Designing a minibinder against riboflavin synthase

The target is riboflavin synthase from Gammaproteobacteria: MFTGIIQGIAEVVRIEKKKSFHTHTVLLPNNLLQPILKIGSSISYNGCCLTITSIINNFISFDIIKKTLSLTNLHMLKVKDLVNVERSMKINEEIGGHIMTGHIITTAKILQIIPCQNKATCCFIFKITDIQKKKYIFNKGFIGIDGMSLTIYEVKNDIFSVNIIPETLKCTNLKNRLINDVVNIEIDLYTQIIVTTTERFLKNLIYKK

The starting design is a 71-residue minibinder: SRAELLREFRRFLSDLRKKLQRRLDAQEAAAKRKSSSKSGKRFIRRYFAKQRKQVDITVDKFEEYLEELLQ

The predicted pose of the binder on its target:
């Protein structure tokens, strides 16, 4: 379970490409080592929920299956790339609610970055990769972008924008992003349920014959 | 008739909103009972407030779409 508030930036230090999966090893910043990480716990990795398979000091490893690689920007990562990370919520192991799952539904491409002026917000403009997923994107709605919970500012067809405050740039990999970079998109479960259920209802209502 | 279809759609959206908001209320209550700290409970409250807002925004968008279809 994740909050969408990035806790740190990890550096990719090794990628082992195997036939059916890749193993990534990353260097975590020190502030993410406490409380003690355990093998088998979950971490958000650019918004993708992965299971830790190895821990050696600040180096953690996880396996990424081919389906996840194809659906996310993780197949594009290279050694020395910077990745947004969030440890799974540890508010108590007895909390069973699903809030953010780290399930990436599509990607988007950065079309434009309008720089901050006078320490105001910076505007990022995105084009969603899978046009069939644009139905989940609404003005003023929330969206997960590379593990960040952000508010959508404007939507026009398959293009949407977010306004990024300076603290978010500072604390995430967004400060290092360039035009044409690909980001992971998560849509919350309730938005998906509402859209899907309403589409089914409308289809039945119109085609009742 | 067109009027009947629109009434059914409005009722559907109203019922869907209520059902999901009740489910979110129950999930928040369960999460708060399992939390052991005031900061944890405060985080839980803020998180579910965002989720309720997202439900309302999404349903509101379909209500706006319905109003456009009436024109």
């Amino acid at each position: 379970m994740f909050t969408g508030i990035i806790q740190g930036i990890a550096e990719v230090v090794r990628i082992e490409k195997k036939k059916s999966f890749h193993t990534h090893t990353v260097l975590l910043p020190n502030n993410l080592l406490q409380p003690i990480l355990k093998i088998g716990s979950s971490i958000s990795y650019n918004g993708c929920c992965l299971t830790i398979t190895s821990i050696i000091n600040n180096f953690i490893s996880f396996d990424i299956i081919k389906k996840t690689l194809s659906l996310t920007n993780l197949h594009m990562l290279k050694v020395k790339d910077l990745v947004n990370v969030e440890r799974s919520m540890k508010i108590n192991e007895e909390i069973g609610g699903h809030i953010m799952t780290g399930h990436i539904i599509t990607t988007a491409k950065i079309l434009q970055i309008i720089p901050c002026q006078n320490k105001a917000t910076c505007c990022f403009i995105f084009k969603i990769t899978d046009i069939q997923k644009k139905k989940y994107i609404f003005n003023k709605g929330f969206i997960g972008i590379d593990g960040m919970s952000l508010t959508i500012y404007e939507v026009k067809n398959d293009i949407f924008s977010v306004n990024i405050i300076p603290e978010t740039l500072k604390c995430t990999n967004l400060k290092n992003r360039l035009i044409n970079d690909v980001v992971n998109i998560e849509i919350d479960l309730y938005t998906q349920i509402i859209v899907t259920t309403t589409e089914r209802f409308l289809k039945n209502l119109i085609y009742k014959k | 008739s067109r009027a009947e279809l629109l009434r059914e759609f409005r009722r559907f959206l109203s019922d869907l909103r209520k059902k999901l908001q009740r489910r979110l209320d129950a999930q928040e209550a369960a999460a708060k009972r399992k939390s052991s700290s005031k900061s944890g409970k405060r985080f839980i409250r803020r998180y579910f407030a965002k989720q309720r807002k997202q439900v309302d925004i999404t349903v509101d968008k379909f209500e706006e779409y319905l109003e456009e279809l009436l024109q």

The site combines a target helix, bearing Tyr190, Ile194, Thr198 and Phe201, with target loops around Ile99 and Phe138 and a strand containing Phe142. The binder's first helix lies along the target helix, while its second also reaches the loops and strand. All structures and binding effects here are computed estimates, untested by experiment. Each variant is built on and compared with the template, the best design so far.

1. Problem: Will the target be bound less tightly after L5N, F12A and Q51F? Solution: Yes, less tightly, by prediction. Binder Asn5 still touches target Leu205, but shrinking binder Phe12 gives up target Thr197 and Thr198. Binder Phe51 settles against target Ile99, Phe142 and Asp188, while binder Gln54 loses its hydrogen bond to that aspartate. The losses may outweigh the new packing, and the template stays.

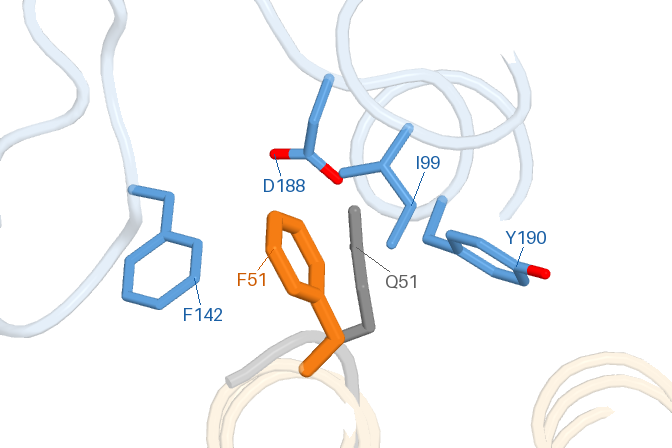
Q51F, with the old side chain gray, the new one orange, and target Ile99, Phe142, Asp188 and Tyr190 blue. In every panel, a dashed line is a polar contact in that particular model; the text follows the consensus of the predictions, so the two can differ.

2. Problem: How would you characterise the impact of E8Q on the bound state? Solution: Its predicted stability is about the same. Neutralising this first-helix glutamate removes a salt bridge to target Lys208, which may be worth little because water competes for both charges. The change is not kept.

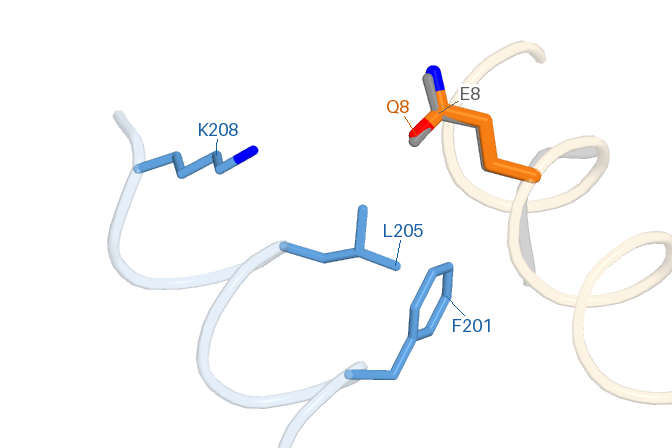
E8Q beside target Phe201, Leu205 and Lys208.

3. Problem: Is binding lost with F12H and Y47F? Solution: No, it is predicted to be preserved. Binder His12 keeps the old ring's partners and hydrogen-bonds to target Thr198, while binder Phe47 adds target Thr3, Gly97 and His98. The binder shifts, however, and its Gln54 loses hydrogen bonds to target Phe142 and Asp188. Gains and losses perhaps cancel, and the template stands.

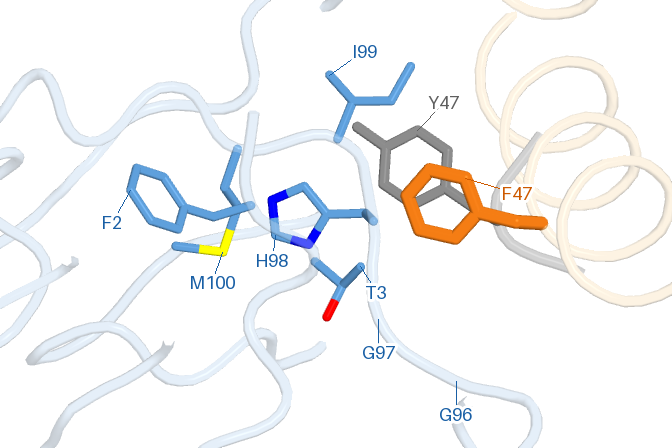
Y47F with target Thr3, Gly97, His98 and Ile99.

4. Problem: Were the binder to carry K34A, how would it fare relative to the template? Solution: It is expected to be on par. This first-helix lysine only grazes target Asn92 and Glu94, and alanine makes no lasting contact, so there is probably little to lose. The template keeps its lysine.

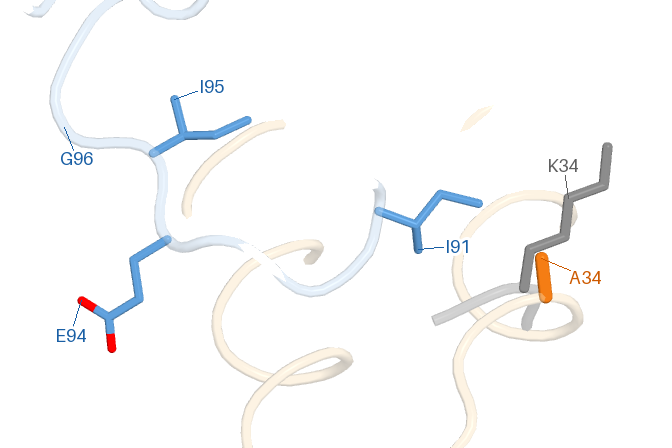
K34A with target Ile91, Glu94 and Ile95.

5. Problem: Is the variant with L24Y, K53L and T58Y a stronger or weaker binder than the template? Solution: Far weaker, by prediction, and it is dropped. In the template, binder Leu24 meets target Tyr190, binder Lys53 meets target Phe142, and binder Thr58 sits against target Phe138 and Ile194. The variant cannot be placed reliably, so its contacts are unknown. Crowding by tyrosine at binder position 58 is one possible cause.

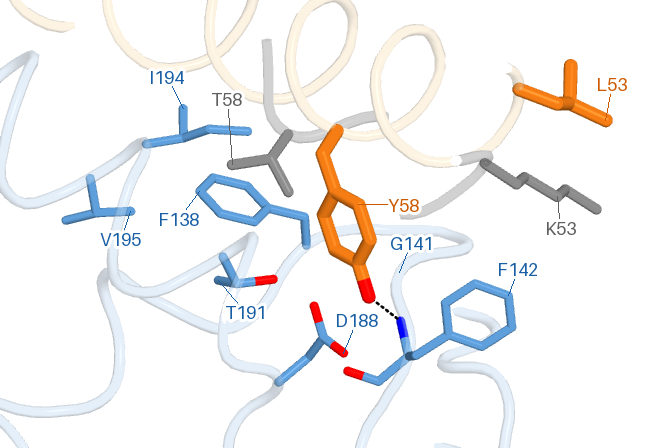
T58Y and K53L with target Phe138, Phe142, Thr191 and Ile194.

6. Problem: Will the target be bound less tightly after F12S, Q27W and F43V? Solution: Yes, far less tightly in the model, so the template stays. The changes remove the binder's Phe12 ring from the target helix, its Gln27 amide from a hydrogen bond with target Tyr190, and its Phe43 ring from target Thr3. No trustworthy arrangement emerges, perhaps because several supports go at once.

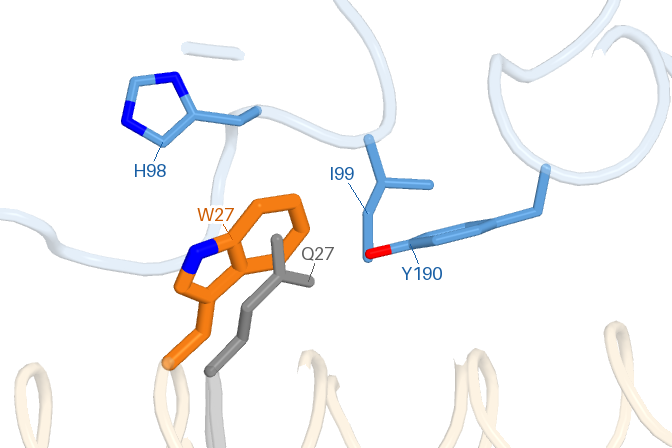
Q27W with target His98, Ile99 and Tyr190.

7. Problem: How would you characterise the impact of L16V, I57V and Y65L on the bound state? Solution: Its modelled stability is essentially unaltered. Binder Val16 only brushes target Ile194, binder Val57 keeps target Lys140 but loses Gly141, and binder position 65 has no regular partner either way. Modest trimming seems tolerable here, but none of it is carried forward.

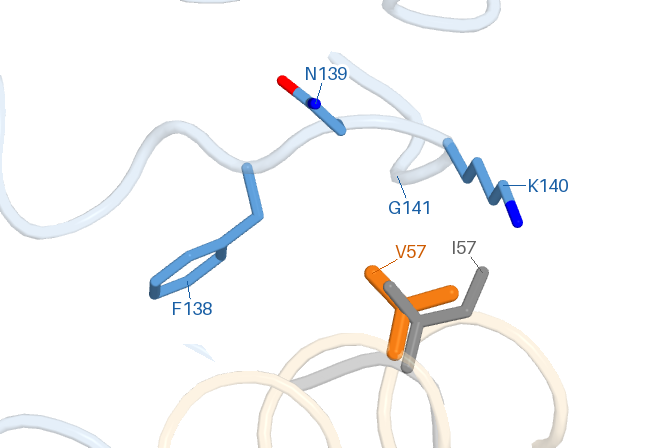
I57V beside target Phe138, Lys140 and Gly141.

8. Problem: Is binding lost with Y65H? Solution: No, predicted binding improves, and this variant becomes the template. Neither ring at this second-helix position touches the target consistently. Binder Thr58 gains packing against target Thr191, but the contacts offer no direct explanation.

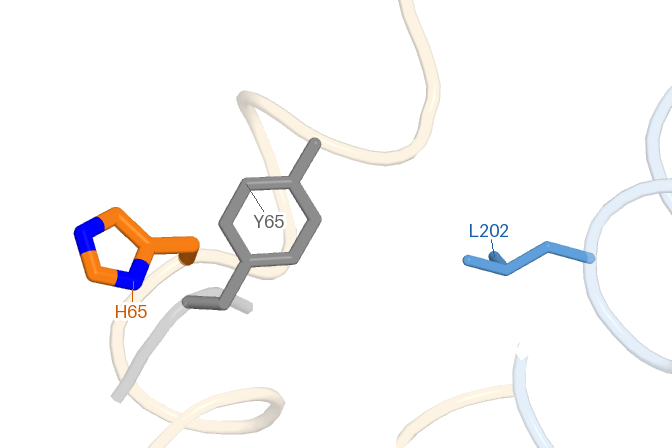
Y65H with target Leu202.

9. Problem: Were the binder to carry F12V, I57V and F62I, how would it fare? Solution: It is expected to fare far worse, so the template holds. Binder Val12 loses target Thr197 and Thr198, as alanine does. Binder Val57, tolerated earlier, retains target Lys140. Binder Ile62 keeps target Ile194, Val195 and Thr198 and adds Phe138. Smaller branched side chains may cover this helix less well than rings, though no change is isolated.

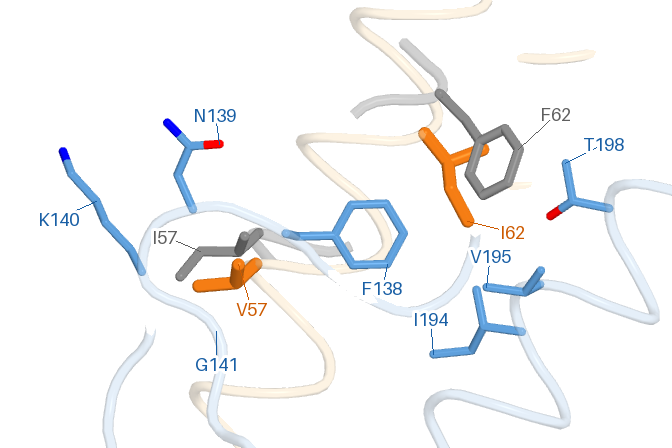
F62I and I57V with target Phe138, Lys140, Ile194, Val195 and Thr198.

10. Problem: Is the variant with A31I and Y47S a stronger or weaker binder than the template? Solution: Neither, it is predicted to be about on par and is set aside. Binder Ile31 gives up alanine's contact with target Ile95, while binder Ser47 meets target Ile99, which the template's tyrosine only skims. Binder Gln51 trades packing on target Ile99 for a hydrogen bond to Asp188. These exchanges plausibly balance.

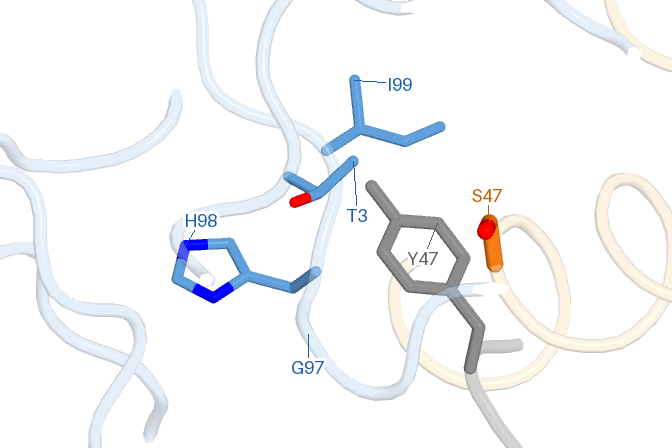
Y47S with target Thr3, Gly97, His98 and Ile99.

11. Problem: Will the target be bound less tightly after E8Q and K61A? Solution: No, far more tightly, by prediction, and both changes enter the template. Binder position 8 moves from target Leu205 to Phe201, and binder Ala61 keeps target Phe138 while adding Lys140. The binder repositions: its Leu20 and Arg23 leave target Tyr190, and its Lys50 hydrogen-bonds to the backbone of target Ile95. Removing a positive charge near target Lys140 may relieve repulsion. E8Q alone is neutral on an earlier template, which points to K61A or the combination.

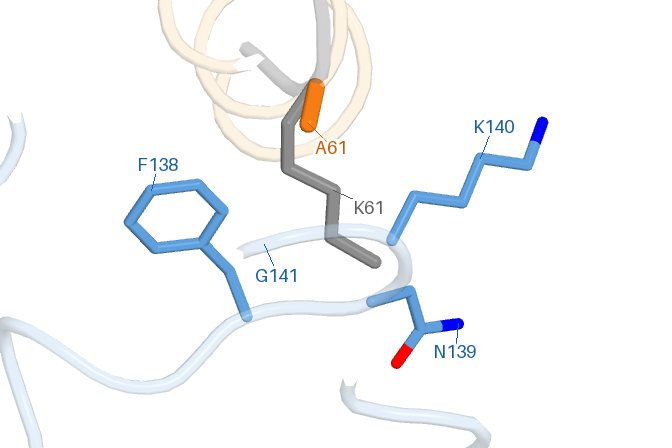
K61A, with the old binder laid onto the new pose, beside target Phe138, Asn139 and Lys140.

12. Problem: How would you characterise the impact of L16Y and V59Y on the bound state? Solution: The modelled complex is destabilised, and neither change is kept. Both original side chains rest on target Ile194. Binder Tyr59 still does, but binder Tyr16 retains only target Thr197, and binder Leu20 also loses the isoleucine. The bulky rings probably disturb a snug aliphatic cluster.

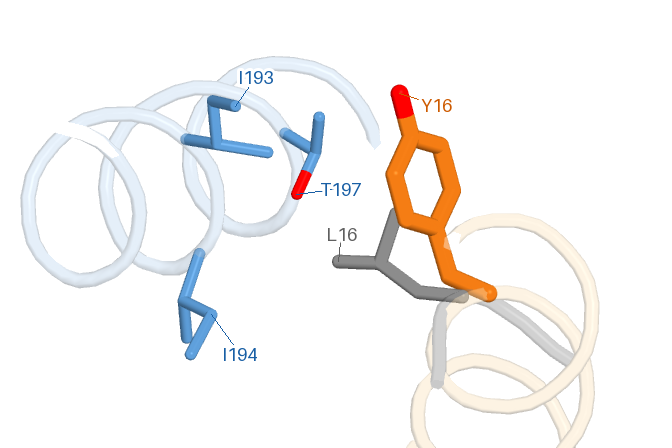
L16Y with target Ile193, Ile194 and Thr197.

13. Problem: Is binding lost with Y47K, A61I and F62H? Solution: Yes, predicted binding declines sharply, so the template stays. Binder Lys47 keeps target Met89 but loses Met1 and Ile99, binder Ile61 has the same partners as alanine, and binder His62 loses target Val195. Charged or polar groups likely suit these greasy patches poorly, though bulk at binder position 61 could contribute.

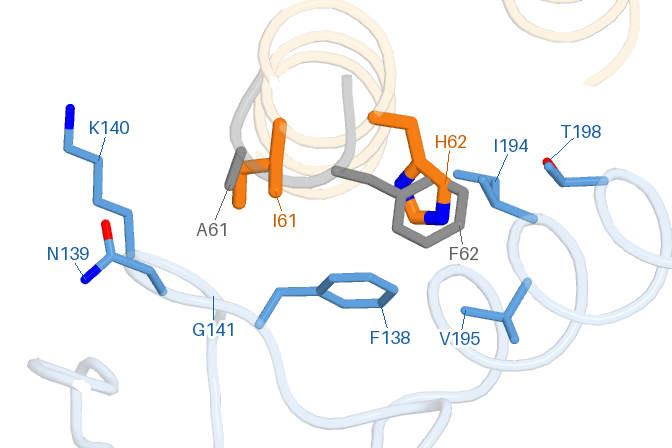
F62H and A61I with target Phe138, Lys140, Ile194, Val195 and Thr198.

14. Problem: Were the binder to carry S39E and K53R, how would it fare? Solution: It is expected to match the template, which is retained. Binder position 39 only grazes target Ile91 and Asn92 before and after, and binder position 53 has no persistent partner. Both second-helix sites appear peripheral.

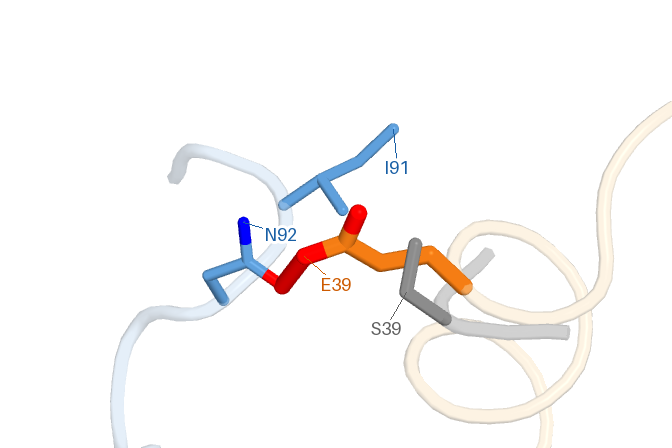
S39E beside target Ile91 and Asn92.

15. Problem: Is the variant with F9I, Y47F and K53R a stronger or weaker binder than the template? Solution: Stronger, by prediction, and all three changes are kept. Binder Ile9 retains target Leu202 but releases Thr198 and Phe201, and binder Arg53 remains unengaged. Binder Phe47 adds target Ile95 to Met1, Met89 and Ile99. Shedding the hydroxyl may suit that nonpolar patch, but no single change can take the credit.

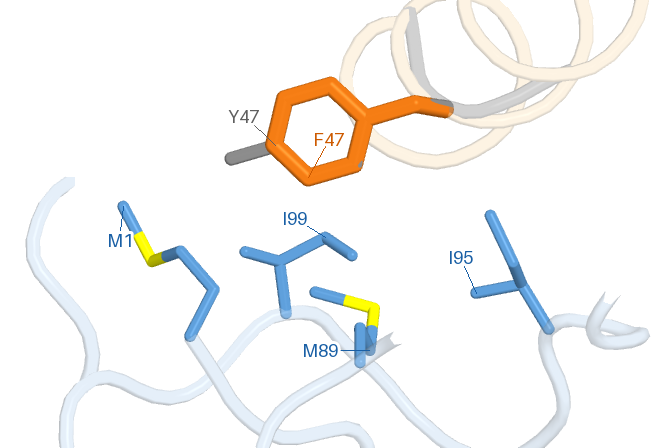
Y47F among target Met1, Met89, Ile95 and Ile99.

The best design overall carries E8Q, F9I, Y47F, K53R, K61A and Y65H, and is predicted to bind far better than the start: SRAELLRQIRRFLSDLRKKLQRRLDAQEAAAKRKSSSKSGKRFIRRFFAKQRRQVDITVDAFEEHLEELLQ

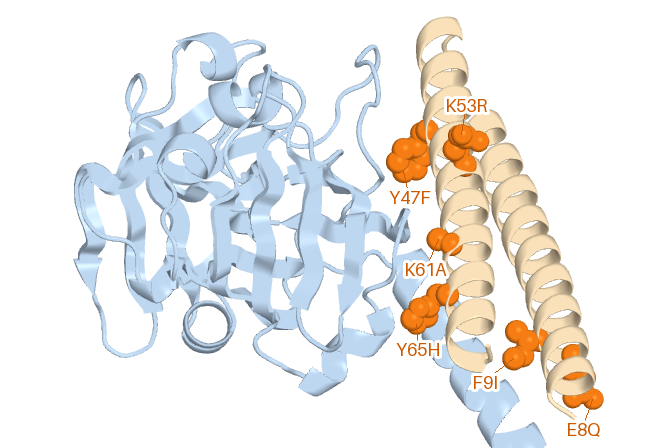
The final complex, with the target pale blue, the binder pale orange, and side chains that differ from the start as orange spheres.

The predictions favor nonpolar coverage of the target helix, with rings at binder positions 12 and 62 and aliphatic side chains at 16, 20 and 59 around target Ile194. Histidine appears tolerable at binder position 12. Along the loops and strand, the favored design places binder Phe47 among target methionines and isoleucines, and small, uncharged binder Ala61 beside target Lys140, which forms a salt bridge with binder Glu64. Binder His65 ends up against target Phe138, and compact binder Thr58 against target Thr191 and Ile194. Binder Lys50 and Gln54 hydrogen-bond to the target's loop backbone, and binder Gln51 to target Tyr190.

The predictions disfavor variants with small residues at binder position 12, replacements for its Phe62, lysine at its position 47, or tyrosines at its positions 16, 58 and 59. Each of these comes with other changes, so the individual warnings remain inferences.